The binder covered a largely helical surface of the ribosomal processing cysteine protease Prp from Candidatus Mycoplasma haemohominis. Two stretches of the target formed this surface, with aliphatic and aromatic side chains in the middle and charged ones around the edge. The starting design was a 66-residue minibinder with three helices. All structures and effects on binding described here were computed rather than measured.

Target sequence: MIQIVARKDFLSVSGHAYAGTKGNDLVCAAVSVLVTGAAELWKNREEVFITKTVEKNKNLKKDANNEKNNLLREEKFTFLFRFRDSNLPLDLEYEYAFLRRYLRLVASQYPNNVSYSE

Starting binder sequence: SFAMRFYRAMAKVLIKNPGLLKKVIEFLKKIISGDDDDDDDDEDDEIKAEAKEALKMFEKLLKENQ

Computed backbone of the complex, before any changes:
């Protein structure tokens, strides 16, 4: 399940990277490209701080040798975009509004896999 | 245009990951055919138009990077 929280001063996208069955791969791809594209677009903007956190292998517990298999290992990720000032420059605000519109569209098309809230 | 800058940023990411690029192309095609029904006008035809432009760019990228 991917959770998207979009506020005036931050955008948070977090979730589990299950190797889903088929339709899930497309949803993860769509969210991934929107978020990483935004990170690339904003990488030189001083008004935006971008943090990516990935937690993995933590749930592996050490049962070494277990066959509980890594193959189904779950990765939890969070992309966080923090805006330094809630009064965004106009161009950044338009870009953020465009990103939010796309994220909302994805969530409306796949409500069982993606939630979006403001 | 803001949309084009965003799509170019996406292309920079996607050129490094052809598997993701293929999935994104498939996703865009679904958005464009969109079909649900008819009257969904609350959502913009504008997004579909933008998705068509992005699809052209990404298909060209896939073709050139095979």
């Amino acid at each position: 399940m991917i959770q998207i929280v979009a506020r005036k001063d931050f955008l948070s996208v977090s979730g589990h990277a299950y190797a889903g069955t088929k339709g899930n791969d497309l949803v993860c791809a769509a969210v991934s490209v929107l978020v990483t594209g935004a990170a690339e677009l904003w990488k030189n903007r001083e008004e935006v701080f971008i943090t990516k956190t990935v937690e993995k292998n933590k749930n592996l517990k050490k049962d070494a040798n277990n066959e509980k298999n890594n193959l189904l290992r779950e990765e939890k990720f969070t992309f966080l975009f923090r805006f330094r000032d809630s009064n965004l420059p106009l161009d950044l605000e338009y870009e953020y509004a465009f990103l939010r519109r796309y994220l909302r569209l994805v969530a409306s098309q796949y409500p069982n896999n993606v939630s979006y809230s403001e | 245009s803001f949309a084009m800058r965003f799509y170019r940023a996406m292309a920079k990411v996607l050129i490094k990951n052809p598997g993701l690029l293929k999935k994104v192309i498939e996703f865009l095609k679904k958005i464009i055919s969109g079909d649900d029904d008819d009257d969904d006008d609350d959502e913009d035809d504008e997004i579909k138009a933008e998705a068509k432009e992005a699809l052209k760019m990404f298909e060209k990228l896939l073709k050139e990077n095979q």

Each round made several substitutions in the reference, the best design up to that point. Target residues are identified as such, and all others belong to the binder.

Round 1 combined Tyr7 to Met, Lys12 to Glu, Leu20 to Phe and Ile47 to Leu. For this variant, the predicted interface was far weaker. The original residues, spread over all three helices, had met target Phe98, Glu40, Ala29, Arg101 and Leu105. Glu12 may have been repelled by target Glu40, but no reliable binding arrangement emerged to show the cause.

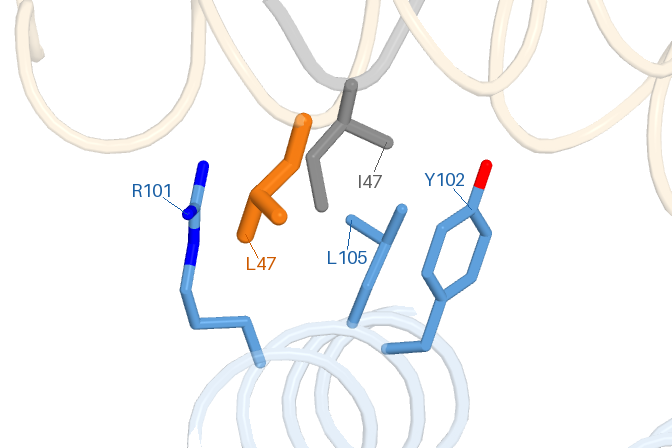
Ile47 to Leu near target Arg101, Tyr102 and Leu105, with the old side chain gray, the new one orange and target residues blue. The close-ups each come from a single predicted structure, whose polar contacts are dashed; a bond that most other predictions lack is treated as absent in the text.

With Lys30 to Arg and Ile31 to Val in round 2, predicted binding stayed about the same, and the reference stood. Both helix 2 substitutions were conservative, and the positions remained against target Leu26 and Leu105, respectively.

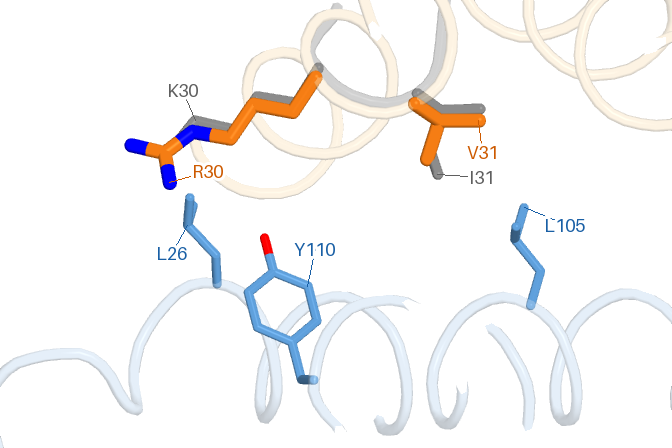
Lys30 to Arg and Ile31 to Val, with target Leu26, Leu105 and Tyr110.

In round 3, Tyr7 to Ile, Val13 to His, Glu26 to Tyr and Ile47 to Phe were predicted to be unfavorable. Ile7 lost the contact with target Phe98, perhaps lacking the reach of a ring. His13 and Tyr26 kept their predecessors' partners, while Phe47 exchanged target Arg101 for Tyr102. Lys12 also came close to target Lys43, a possible source of repulsion.

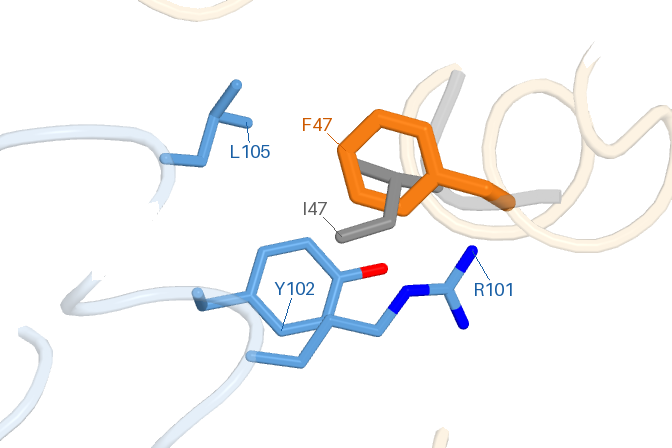
Ile47 to Phe, with target Arg101, Tyr102 and Leu105.

Round 4 set Lys12 to Arg, Leu14 to Ile, Phe27 to Gly and Ala51 to Tyr against the reference, and predicted binding was far worse. The complex could not be modelled with confidence. Phe27 had rested against target Ala30, Val106 and Tyr110, so glycine, which has no side chain and destabilizes helices, was the most plausible cause.

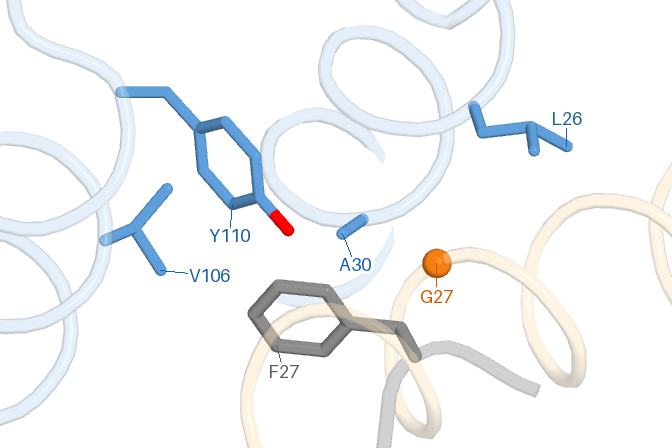
Phe27 to Gly, with target Leu26, Ala30, Val106 and Tyr110.

Once Lys23 to Tyr, Val24 to Phe, Ile31 to Glu and Glu50 to Val were made in round 5, the binder was expected to hold the target more loosely. Two salt bridges disappeared, from Lys23 to target Asp25 and from Glu50 to target Arg101. Phe24 shifted from target Ala29 to Ala30, and the charged Glu31 only grazed hydrophobic target Leu105, leaving several possible causes.

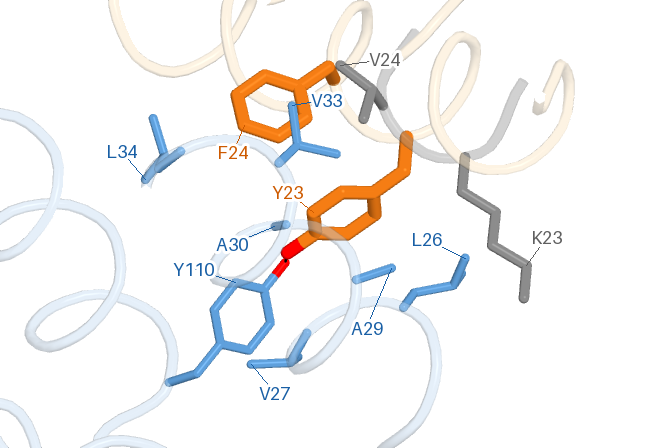
Lys23 to Tyr and Val24 to Phe, with target Leu26, Ala29, Ala30 and Val33.

All told, the round 6 variant, Lys23 to Phe with Glu46 to Met, was predicted to bind more weakly. Phe23 reached target Leu26, Val27, Ala30 and Tyr110 but gave up the salt bridge, and Met46 made no lasting contact. Tyr7, Val24 and Glu26 each lost a partner, suggesting that the bulky ring displaced the binder.

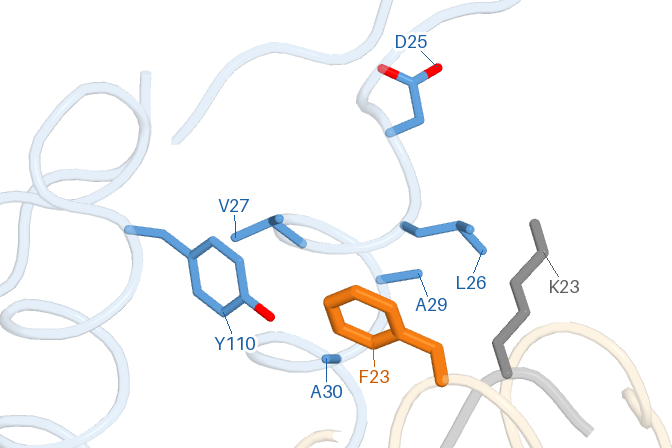
Lys23 to Phe, with target Asp25, Leu26, Val27, Ala30 and Tyr110.

For the round 7 variant, Phe27 to Trp with Glu46 to Leu, the computed interface was far stronger, and it became the reference. Trp27 kept target Ala30 and Val106, traded Tyr110 for Leu34 and Tyr102, and hydrogen-bonded to target Gln109. Glu50 also gained a hydrogen bond to target Tyr102. Leu46, like the glutamate, hardly met target Arg101. The indole, with its larger surface and NH donor, was therefore the likelier source of the gain, although it was not tested alone.

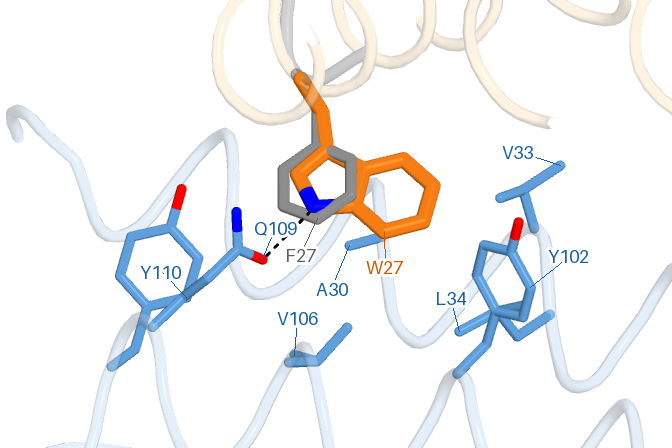
Phe27 to Trp, with target Ala30, Leu34, Tyr102, Val106 and Gln109.

With Tyr7 to Phe and Lys23 to Leu in round 8, predicted binding went up, and both were carried forward. Phe7 stayed against target Phe98 without the hydroxyl. Leu23 gave up the salt bridge to target Asp25 and lay against target Leu26 and Ala29. A medium-sized hydrophobic side chain may have suited that patch better than an exposed ion pair.

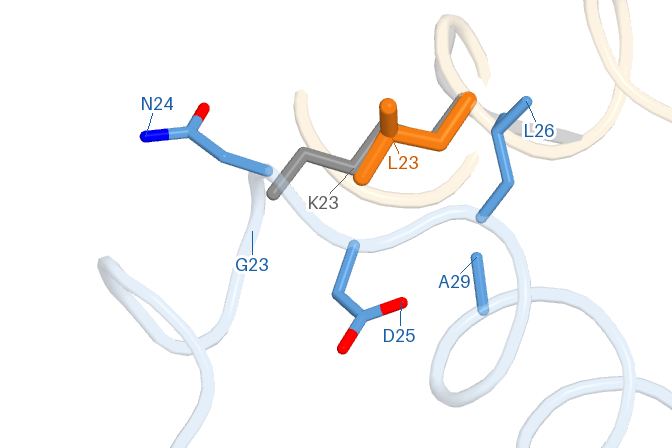
Lys23 to Leu, with target Asp25, Leu26 and Ala29.

In round 9, Phe6 to Tyr and Glu50 to Gln had essentially no predicted effect and were not kept. Tyr6 hydrogen-bonded to the backbone of target Leu34 but left target Leu41 and Leu99. Gln50 retained the hydrogen bond to target Tyr102 without the salt bridge to target Arg101. Gains and losses may have cancelled.

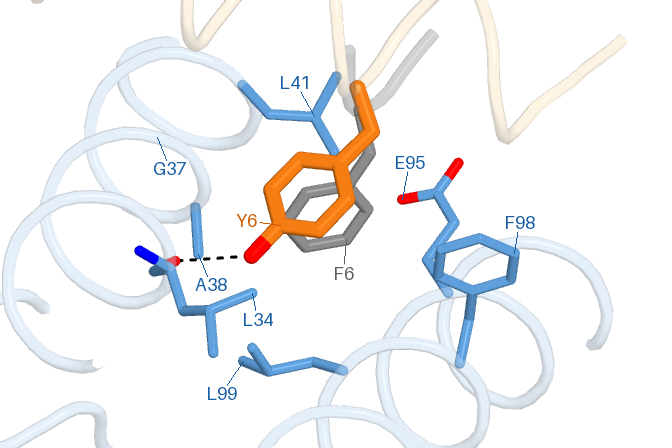
Phe6 to Tyr, with target Leu34, Ala38, Leu41, Phe98 and Leu99.

Relative to the reference, Met10 to Phe with Leu23 to Pro gave worse predicted binding in round 10. Phe10 added target Gly37 to its neighbors Val33 and Leu34, and Lys12 and Lys16 formed salt bridges with target Glu40. Pro23, however, lost target Leu26, and proline may have distorted helix 2.

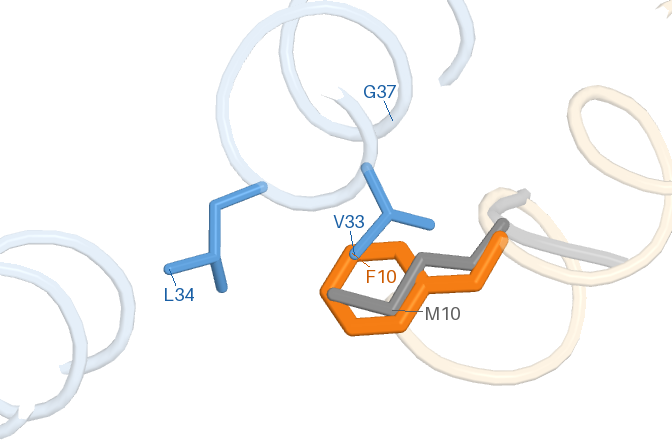
Met10 to Phe, with target Val33, Leu34 and Gly37.

With Phe7 to Tyr and Leu20 to Asn in place in round 11, the binder was expected to bind less tightly. The restored tyrosine still met target Phe98, whereas Asn20 only brushed target Ala29, which leucine had covered. Both substitutions added polarity at nonpolar contacts, and either could have been responsible.

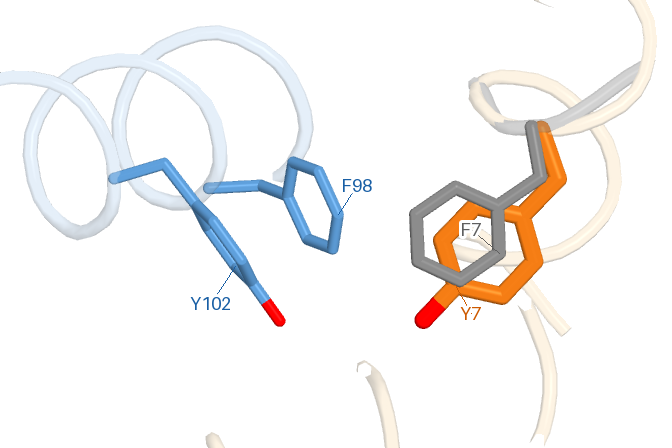
Phe7 to Tyr, with target Phe98 and Tyr102.

Overall, Leu14 to Phe with Glu26 to Asp weakened predicted binding in round 12. Position 14 remained on target Val33, and position 26 remained marginal to target Leu26. The contacts did not explain the decline.

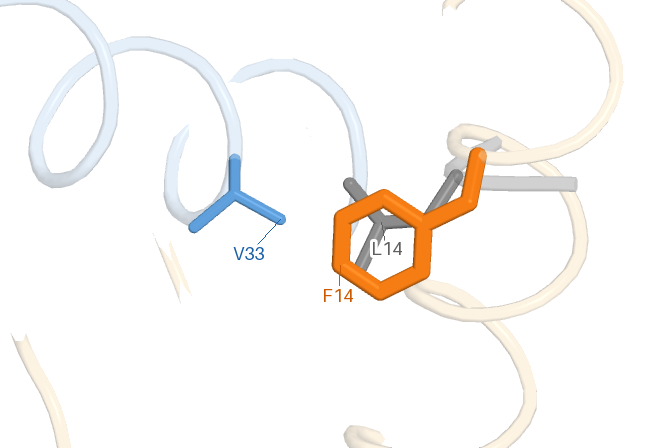
Leu14 to Phe, with target Val33.

For the round 13 variant, comprising Ala3 to Gly, Phe7 to Ser, Val24 to Ala and Lys30 to Val, the modelled interface was weaker. Gly3 and Ser7 both lost target Phe98, Ala24 lost target Ala29, and Val30 largely withdrew from target Leu26. All four side chains had shrunk, probably leaving too little hydrophobic surface buried.

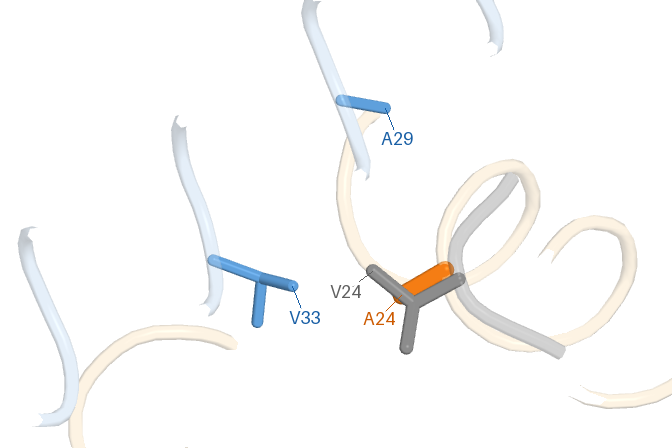
Val24 to Ala, with target Ala29 and Val33.

Predicted binding went down with Leu14 to Val and Ala51 to Arg in round 14. Val14 still touched target Val33, and Arg51 hydrogen-bonded to target Tyr102, which alanine had scarcely reached. However, Glu43 lost its packing against target Arg101 and Glu50 its salt bridge to it, possibly because the new positive charge disturbed that region.

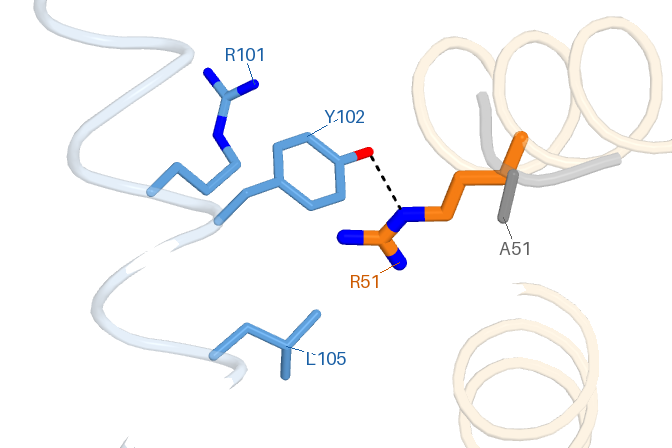
Ala51 to Arg, with target Arg101, Tyr102 and Leu105.

In round 15, Lys12 to Glu, Leu23 to Val, Val24 to Phe and Trp27 to Tyr were predicted to be highly unfavorable. Tyr27 kept the hydrogen bond to target Gln109 but lost target Leu34, Tyr102 and Val106, suggesting that the bond could not replace the indole's packing. Glu12 put a like charge beside target Glu40. Val23 added target Asp25, while Phe24 again moved from target Ala29 to Ala30.

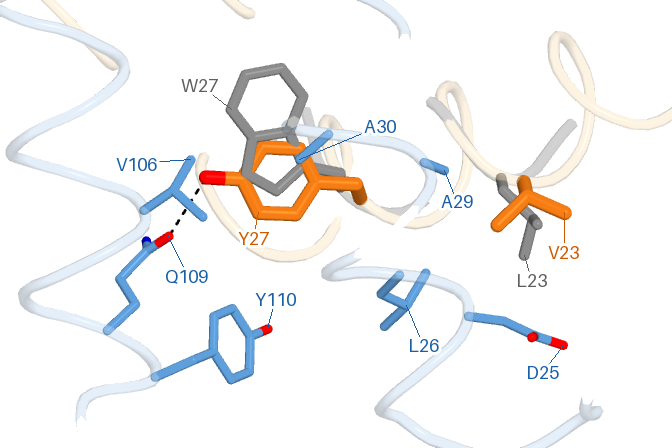
Trp27 to Tyr and Leu23 to Val, with target Leu26, Ala29, Ala30, Val106 and Gln109.

Round 16 compared Phe7 to Lys and Ala9 to Lys with the reference, and computed binding was worse. Lys9 stayed against target Glu40 and Leu41, and Lys12 formed a salt bridge with target Glu40 while approaching target Lys43. Lys7 lost target Phe98, as isoleucine and serine had, supporting a preference for a ring there.

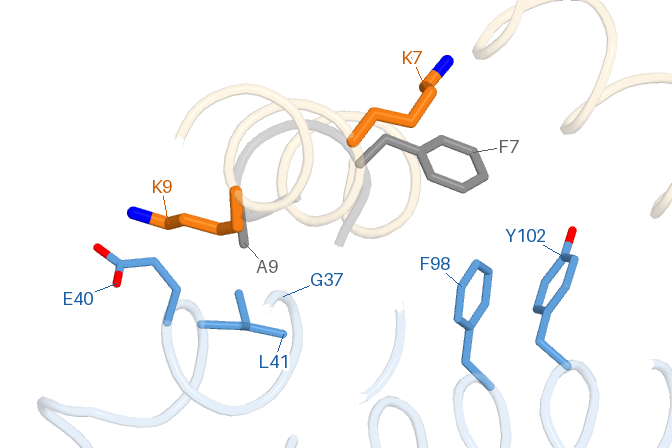
Ala9 to Lys and Phe7 to Lys, with target Glu40, Leu41 and Phe98.

Once Met10 to Glu and Glu43 to Asp were introduced in round 17, the predicted hold on the target loosened. Glu10 hydrogen-bonded to target Thr36 and the backbone of target Gly37, but left target Leu34 and probably paid a penalty for burying its charge. The shorter Asp43 lost the salt bridge to target Arg104.

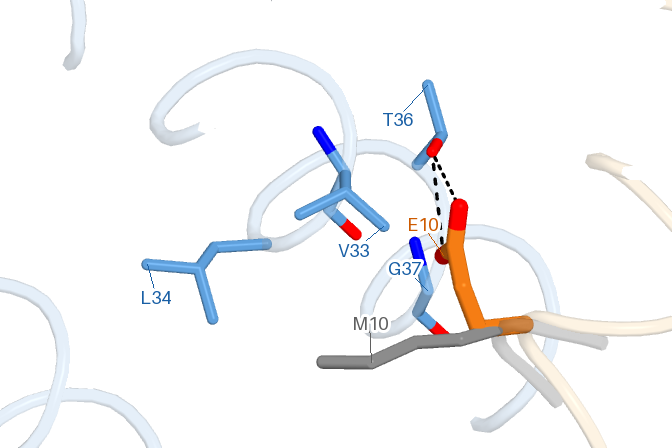
Met10 to Glu, with target Val33, Leu34, Thr36 and Gly37.

Taken together, Leu23 to Val and Val24 to Tyr in round 18 were predicted to bind far more weakly. Val23 kept leucine's partners, but Tyr24 moved from target Ala29 to Ala30, and both Met10 and Trp27 lost target Leu34. As with phenylalanine at position 24, the ring may have been too large for the space against the target helix.

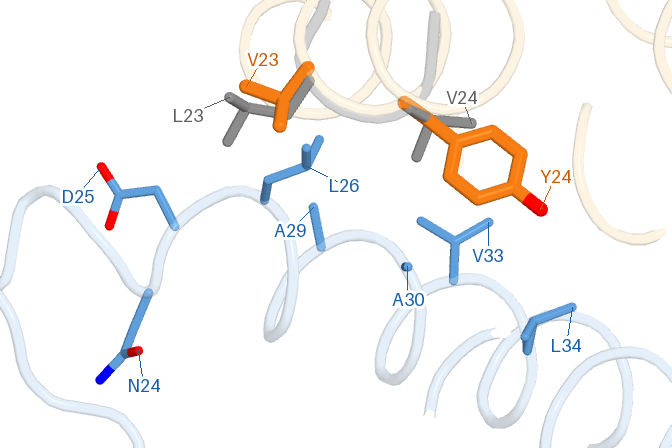
Leu23 to Val and Val24 to Tyr, with target Leu26, Ala29, Ala30, Val33 and Leu34.

For the round 19 variant, combining Phe2 to Tyr, Pro18 to Ile, Ile31 to Thr and Ala54 to Gly, the predicted interface was stronger, and it became the reference. Tyr2 kept target Asp91 and Tyr94 but released Glu95. Thr31 stayed against target Leu105 and added a hydrogen bond to target Gln109, while Leu46, Ile47 and Glu50 gained contacts with target Arg101, Tyr102 and Phe98, respectively. Positions 18 and 54 made no steady contact before or after. The threonine hydroxyl was a plausible contributor, but no substitution was isolated.

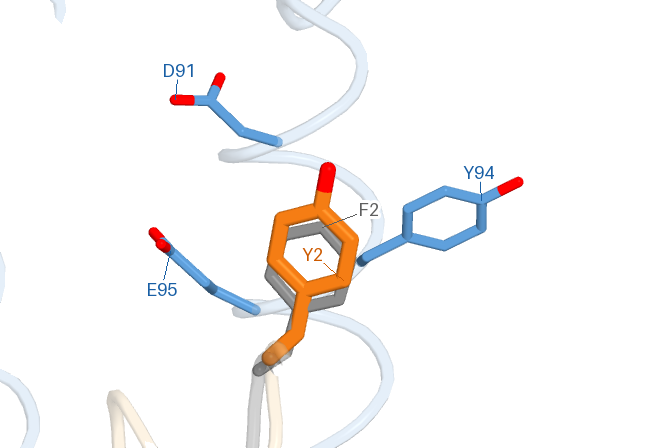
Phe2 to Tyr, with target Asp91, Tyr94 and Glu95.

This variant was the best overall. It carried the substitutions of rounds 7, 8 and 19, formed a confidently modelled interface and was predicted to bind far better than the starting design.

Final binder sequence: SYAMRFFRAMAKVLIKNIGLLKLVIEWLKKTISGDDDDDDDDEDDLIKAEAKEGLKMFEKLLKENQ

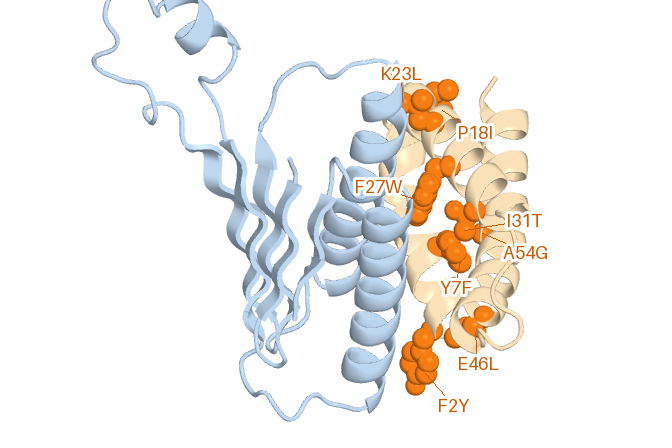
The whole final complex, with the target pale blue, the binder pale orange and side chains that differ from the start as orange spheres.

The predictions favored a closely fitted hydrophobic center, although grouped substitutions left each positional preference an inference. Trp27 appeared central, spanning target Ala30, Leu34, Tyr102 and Val106 and sharing target Gln109 with the small, polar Thr31. Target Phe98 was best served by aromatic residues at positions 6 and 7. The target helix from Leu26 to Leu34 suited nonaromatic, nonpolar side chains: Met10, Leu14, Leu20, Leu23 and a compact Val24. At the edge, the favored design placed Arg5 by target Asp91 and Glu95, Glu43 by target Arg104, and Glu50 by target Arg101 and Tyr102, though glutamine at position 50 appeared tolerable.

The predictions argued against rings at positions 23 and 24, proline at 23, smaller side chains at 27, nonaromatic residues at 7, and acidic residues at 10 or 12. Added hydrogen bonds and salt bridges did not rescue predicted binding in variants that gave up hydrophobic packing.